Q: The target is a DUF3263 domain-containing protein from Nocardiaceae: MDTDSAMIDFAVKWRHWDGGPDEDIFVEFGIPAYQFFFRLRRLLSTHRWHQLTPHLITQLTDICERRLHVPQTRAG

The starting binder is a nanobody, numbered sequentially along its chain: EVQLLESGGGEVQPGGSLRLSCAASGFVFGYILDSWYRQAPGKQREWVSIINSDGIILYAESVKGRFTISRDNAKNTLYLQMSSLRAEDTAVYYCARKVISFDSSSSWSKTYWGQGTLVTVKP

Backbone model:
Amino acid sequence: MDTDSAMIDFAVKWRHWDGGPDEDIFVEFGIPAYQFFFRLRRLLSTHRWHQLTPHLITQLTDICERRLHVPQTRAG
Amino acid sequence: EVQLLESGGGEVQPGGSLRLSCAASGFVFGYILDSWYRQAPGKQREWVSIINSDGIILYAESVKGRFTISRDNAKNTLYLQMSSLRAEDTAVYYCARKVISFDSSSSWSKTYWGQGTLVTVKP
Repeated sequence: MDTDSAMIDFAVKWRHWDGGPDEDIFVEFGIPAYQFFFRLRRLLSTHRWHQLTPHLITQLTDICERRLHVPQTRAG
Repeated sequence: EVQLLESGGGEVQPGGSLRLSCAASGFVFGYILDSWYRQAPGKQREWVSIINSDGIILYAESVKGRFTISRDNAKNTLYLQMSSLRAEDTAVYYCARKVISFDSSSSWSKTYWGQGTLVTVKP
């Protein structure tokens, strides 16, 4: 199984729940939510995902931006 | 390649205890996510407890305070200490090892499953 695709699929599944609970992310990937969303943002920006519409890519990227700012004070 | 073998299942009275073991053999390099799952008759397989490479642990709410996961890296063995067992804990228990590469140039994951061990809590 391709981990990058699995991360995308997970985020698509959870897109209406702000990308999924921290617990579900840990159960699936064994990493904290901030690490998951950091990696996902990079994947969305550096790869062309044929199964994702531009709207969906924007939606998932927005989720990543929100989740990365929530665990950290807005500093940048 | 990884092979997993569970042991320690059996019949127990309500309130009793059991210790499950999962002996792993073989090796695949990667990030490790070790887990116990269970499947009761007529239900979907559900996670019970999880421990990652860093030793961070998570428990399903239904077992918190009653079950303890641990891992002995020298013996390559995963354990589940079950206490205060209840009828609803009756299930086949499976260990799983998920090996994950987060390396962008070689992104992959694979889950290895044991055959399962039956735990029966008598009414």

A: All structures and effects on binding discussed here are computed predictions, not measurements.

Q: Does Ser104→Asn, in the binder's CDR3 loop, enhance binding to the target?

A: No, it is predicted to reduce binding. Ser104 only grazes the target's Asp4, and the mutant cannot be placed reliably on the target, so the contacts don't explain the loss. The starting design remains the parent, meaning the best design so far, on which the next mutant is built.

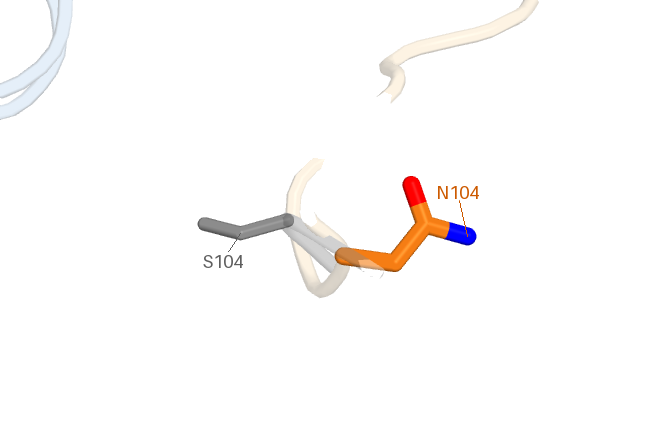
Ser104→Asn laid onto the parent's pose, with the old side chain gray and the new one orange; target residues, blue in close-ups, are too distant to be drawn here. The close-ups each come from a single predicted structure, whose polar contacts are dashed; the discussion ignores those that don't recur across predictions.

Q: Tighter or looser binding after Ser107→Lys, also in CDR3?

A: Looser, by prediction. Ser107 hydrogen-bonds to the target's Asp2 and to the backbone of its Thr3 and Asp4, while the mutant has no dependable pose. Lysine might seem suited to nearby aspartates, but it is probably too long to replace a small hydroxyl so close to the backbone.

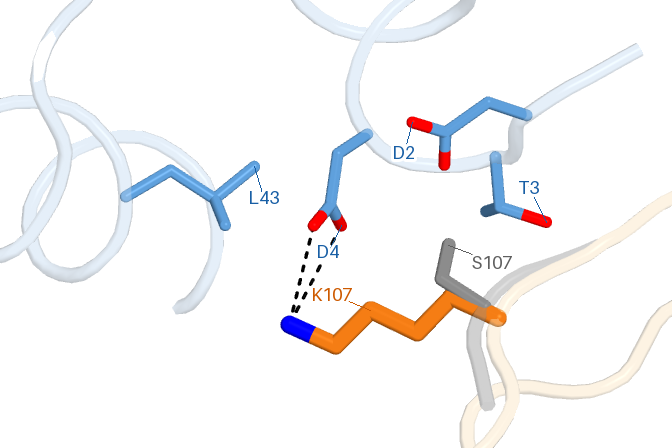
Ser107→Lys with the target's Asp2, Thr3, Asp4 and Leu43.

Q: If Leu58→Pro in CDR2 were the only difference from the parent, would binding remain the same?

A: No, predicted binding drops sharply. Leu58 rests against Glu23 and Phe26 on a target helix, and with proline the docking becomes uncertain. Proline has less reach and no backbone NH, so it may both lose that packing and distort the binder's strand.

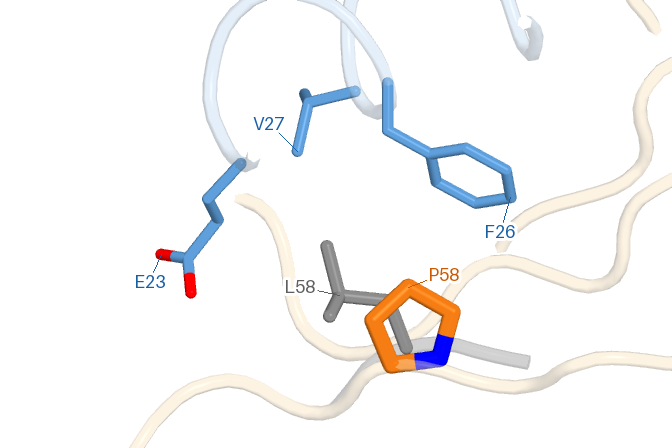
Leu58→Pro laid onto the parent's pose, with the target's Glu23, Phe26 and Val27.

Q: Is Leu58→Asp an improvement over the parent?

A: No, it's a large step backward in the predictions, with no clear binding mode. Aspartate would put a negative charge near the target's Glu23 and offer little nonpolar surface to its Phe26, both plausible costs.

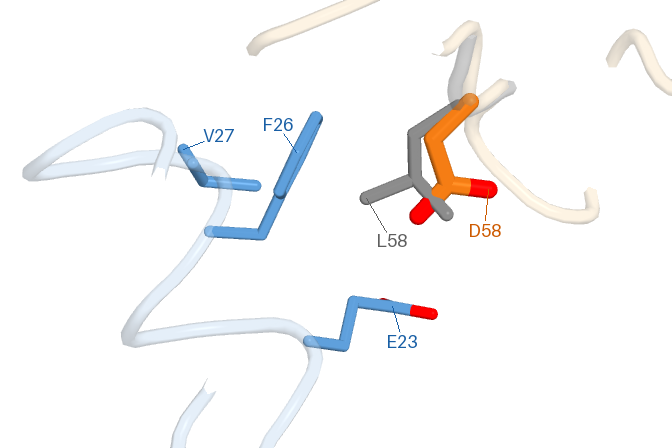
Leu58→Asp laid onto the parent's pose, beside the target's Glu23, Phe26 and Val27.

Q: Can Ile50→Phe, in CDR2, out-bind the parent?

A: No, it is predicted to fall far short. Ile50 lies against the target's Phe26 and Val27, and no trustworthy complex emerges with phenylalanine. The patch is hydrophobic, but there is probably no room for a larger, rigid ring.

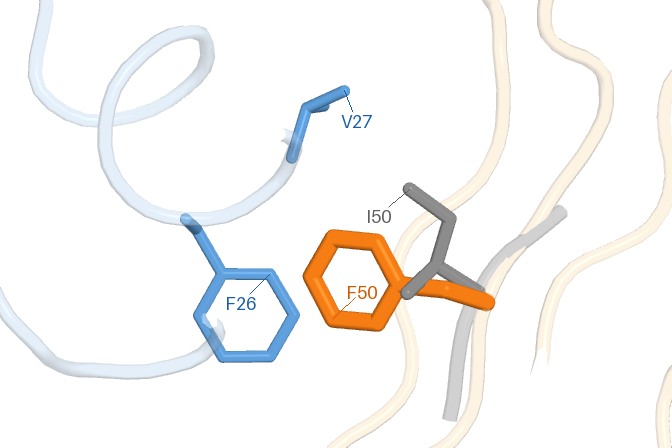
Ile50→Phe laid onto the parent's pose, with the target's Phe26 and Val27.

Q: Does Ile56→Glu, in CDR2, make this a weaker binder?

A: Not weaker; it is predicted to be stronger, in fact. Both side chains pack against the target's Phe26, and elsewhere the binder's framework residue Trp47 loses its contact with the target's Glu23. Glutamate may keep its carbon stem on the ring while its charge faces water, but the contacts don't account for the gain. Glu56 is carried into the new parent.

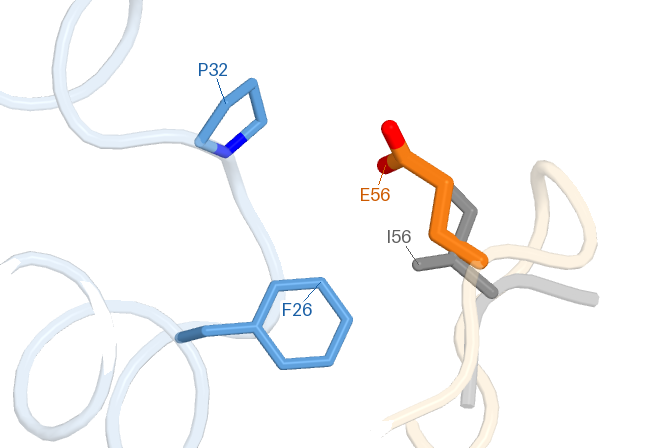
Ile56→Glu with the target's Phe26 and Pro32.

Q: Does Leu58→Met enhance binding?

A: No, it greatly reduces predicted binding. Leucine's packing against the target's Glu23 and Phe26 gives way to an uncertain pose. Methionine is hydrophobic and similar in size, so this result, together with proline and aspartate, suggests that leucine's branched shape matters.

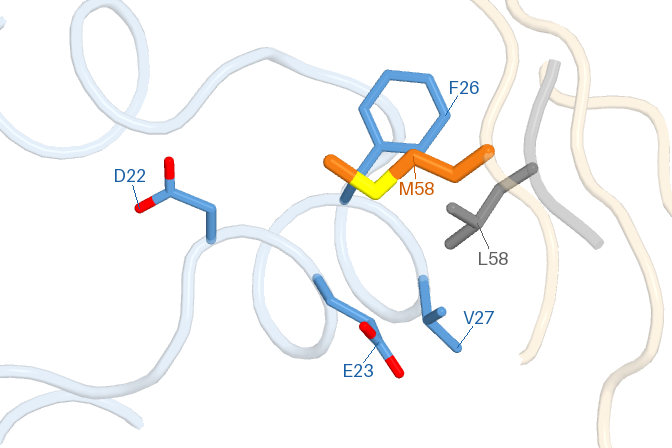
Leu58→Met with the target's Asp22, Glu23, Phe26 and Val27.

Q: Tighter or looser after Glu56→Phe?

A: Much looser, as computed. Glu56 leans on the target's Phe26, and although two rings could in principle stack, the mutant finds no convincing placement. Since isoleucine and glutamate both fit here, the ring's bulk is a likelier problem than its hydrophobicity.

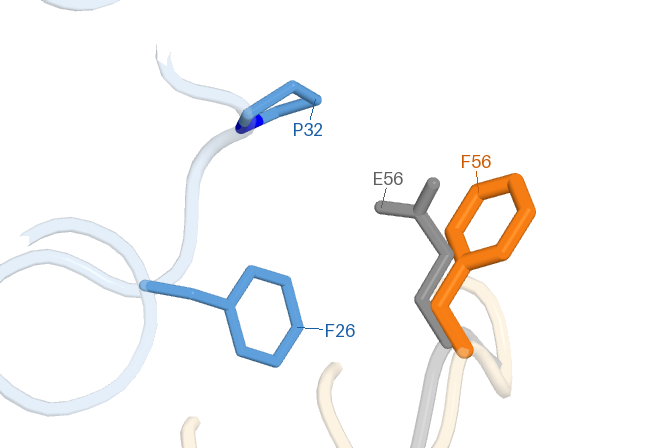
Glu56→Phe with the target's Phe26 and Pro32.

Q: If Ser107→Arg were the only difference from the parent, would binding remain the same?

A: No, it would be expected to decrease a great deal. Ser107 hydrogen-bonds along the target's Asp2, Thr3 and Asp4 and also nestles against Asp4, whereas the arginine mutant cannot be positioned with confidence. As with lysine, a favorable charge apparently cannot make up for a long side chain in a close-fitting spot.

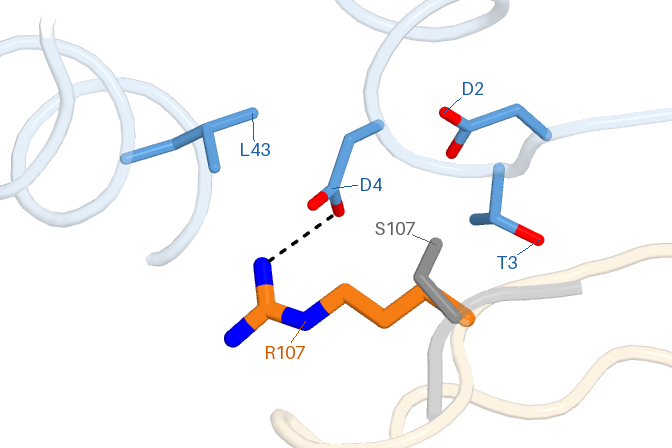
Ser107→Arg with the target's Asp2, Thr3, Asp4 and Leu43.

Q: Is Tyr31→His, in CDR1, an improvement over the parent?

A: Yes, a predicted improvement. Like tyrosine, histidine hydrogen-bonds to the backbone of the target's Gly30 and packs against the target's Ile31. The smaller ring may make that bond with a more comfortable fit to the loop, though the unchanged contacts leave the reason open. His31 joins Glu56 in the parent.

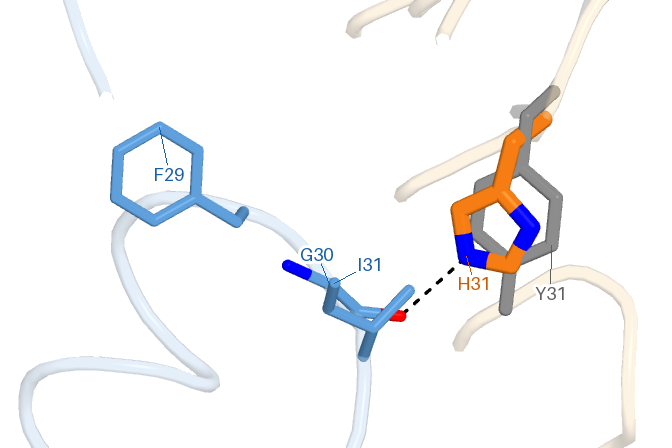
Tyr31→His with the target's Phe29, Gly30 and Ile31.

Q: Can His31→Leu out-bind that parent?

A: No, its predicted binding falls short. The hydrogen bond to the target's Gly30 disappears, and leucine only skims the target's Phe29, Gly30 and Ile31. Tyrosine and histidine both offer a flat ring with a polar group, which seems to be what this loop favors.

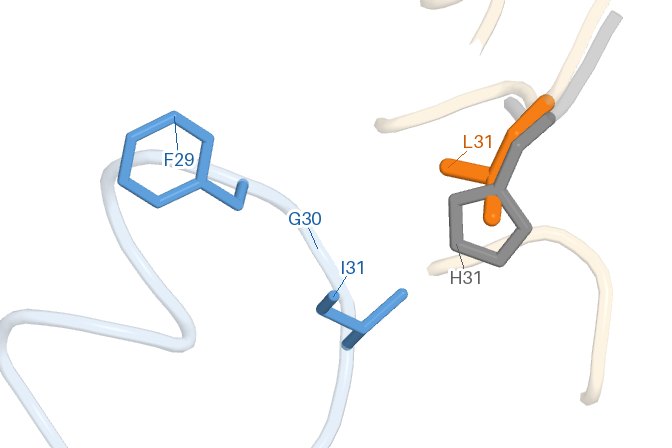
His31→Leu with the target's Phe29, Gly30 and Ile31.

Q: Does Glu56→Ile, restoring the starting residue, make the binder weaker?

A: Not weaker, just about equivalent by prediction. Either residue sits against the target's Phe26. Glutamate's earlier advantage doesn't show now that His31 is present, so it may depend on the rest of the binder; the contacts don't say why. The parent keeps Glu56.

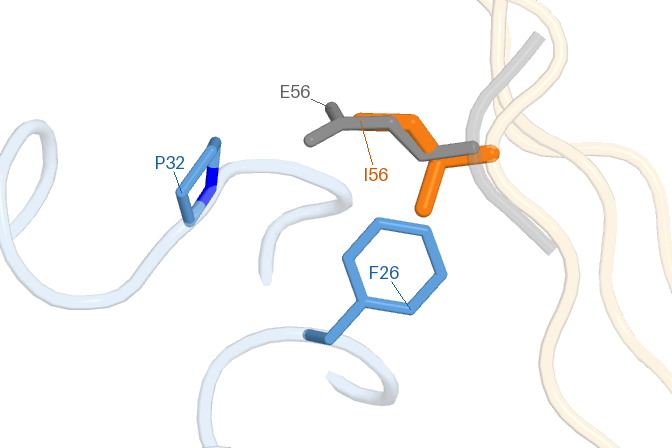
Glu56→Ile with the target's Phe26 and Pro32.

Q: Does Phe102→Leu, in CDR3, enhance binding?

A: No, predicted binding is much reduced. Phe102 spans the target's Thr3, Met7, Ile31 and Arg39, and with leucine the binding mode is no longer well defined. A broad ring probably bridges these separate stretches of the target in a way the smaller aliphatic side chain cannot.

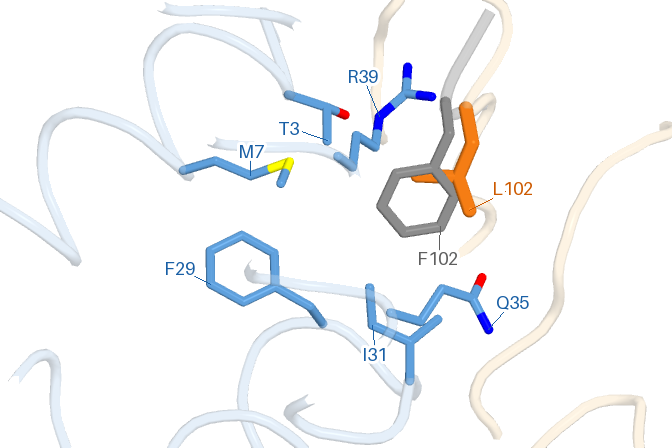
Phe102→Leu with the target's Thr3, Met7, Phe29, Ile31, Gln35 and Arg39.

Q: Tighter or looser after Ile50→Gly?

A: Much tighter, in the prediction. Ile50 packs against the target's Phe26 and Val27, whereas glycine hardly reaches Phe26. Its neighbors take over: the binder's Leu33 gains contacts with both of those residues, and its Trp47 with Phe26. Meanwhile the binder's Glu56, Ile100 and Phe102 lose contact with the target's Phe26, Thr3 and Met7, respectively.

Removing the side chain seems to let the target helix settle differently against the binder, which also fits the poor result with bulky phenylalanine. A residue can make contacts and still obstruct a better arrangement. Gly50 is carried forward with His31 and Glu56.

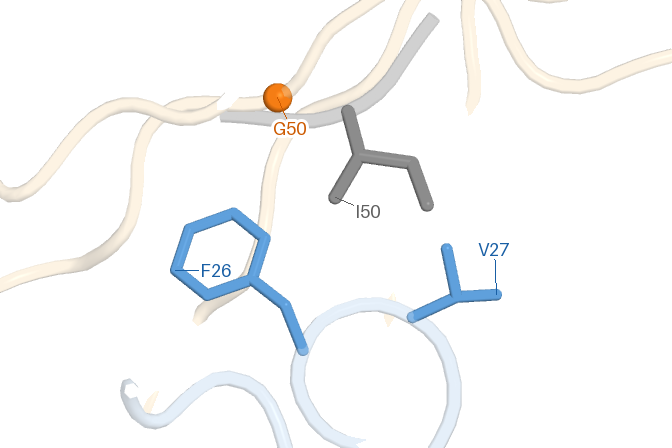
Ile50→Gly with the target's Phe26 and Val27.

Q: If Glu56→Ser were the only difference from this parent, would binding remain the same?

A: Yes, it is expected to stay about the same. Glu56 now touches the target's Pro32, and serine does too. Neither the charge nor the length appears essential in this arrangement. Glu56 stays.

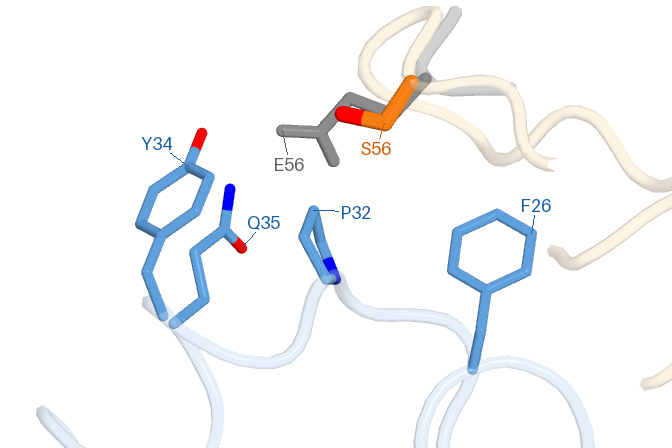
Glu56→Ser with the target's Phe26, Pro32, Tyr34 and Gln35.

Q: Is Tyr59→Ala, in CDR2, an improvement over the parent?

A: No, it's predicted to be on par. Tyr59 only brushes the target's Glu23, and alanine makes no consistent contact, so there is probably little to lose. The parent retains Tyr59.

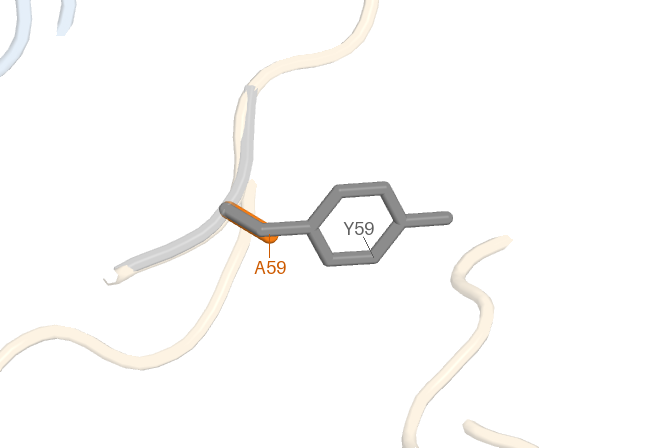
Tyr59→Ala, with no target residue near enough to be drawn.

Q: Can Ser104→Asn, made on the current parent, out-bind it?

A: No, they roughly tie in predicted binding. Both residues make only glancing contact with the target's Asp2. The binder's Ser106 gains a backbone-to-backbone hydrogen bond with the target's Met1, without evident benefit. The same substitution is unfavorable in the starting design, so its effect seems to depend on context. Ser104 stays.

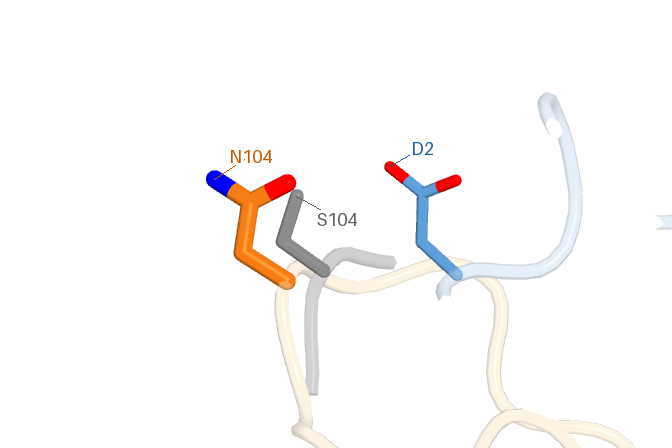
Ser104→Asn with the target's Asp2.

Q: Which design is best overall?

A: The one carrying Tyr31→His + Ile50→Gly + Ile56→Glu, which has a confidently modelled interface and is predicted to bind far better than the start. Its sequence is: EVQLLESGGGEVQPGGSLRLSCAASGFVFGHILDSWYRQAPGKQREWVSGINSDGEILYAESVKGRFTISRDNAKNTLYLQMSSLRAEDTAVYYCARKVISFDSSSSWSKTYWGQGTLVTVKP

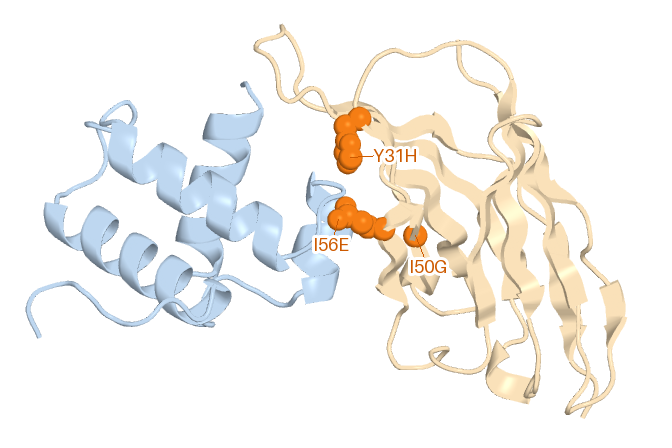
The final complex, with the target pale blue, the binder pale orange and the side chains that differ from the start as orange spheres.

Q: What does this target want from a binder?

A: The predictions favor a hydrophobic cradle for the target's Phe26 and Val27, formed by the binder's Leu33, Trp47 and Leu58, with glycine at position 50 leaving room. They also favor hydrogen bonds to the adjoining target backbone. The binder's His31 and Asn52 reach the target's Gly30, and its Lys98 reaches the target's Val27 and Glu28, also forming a salt bridge with Glu28. A polar ring does best at binder position 31, with histidine ahead of tyrosine.

In CDR3, they favor aromatic Phe102 against the target's Thr3, Ile31 and Arg39. The binder's Ile100 meets the target's Phe29, the backbone of its Ser101 bonds to the target's Thr3, and its Trp108 covers the target's N-terminal residues, Glu28 and Phe29. The roles of binder positions 33, 47, 52, 98, 100, 101 and 108 rest on modelled contacts alone, since no mutant changes them.

In the binder, the predictions disfavor phenylalanine at 50 or 56, leucine at 31 or 102, and long, positively charged side chains at 107, at least before Gly50 is present. They also disfavor every replacement tried for Leu58, even methionine. The final design tolerates serine at 56, alanine at 59 or asparagine at 104, each with little predicted change in binding.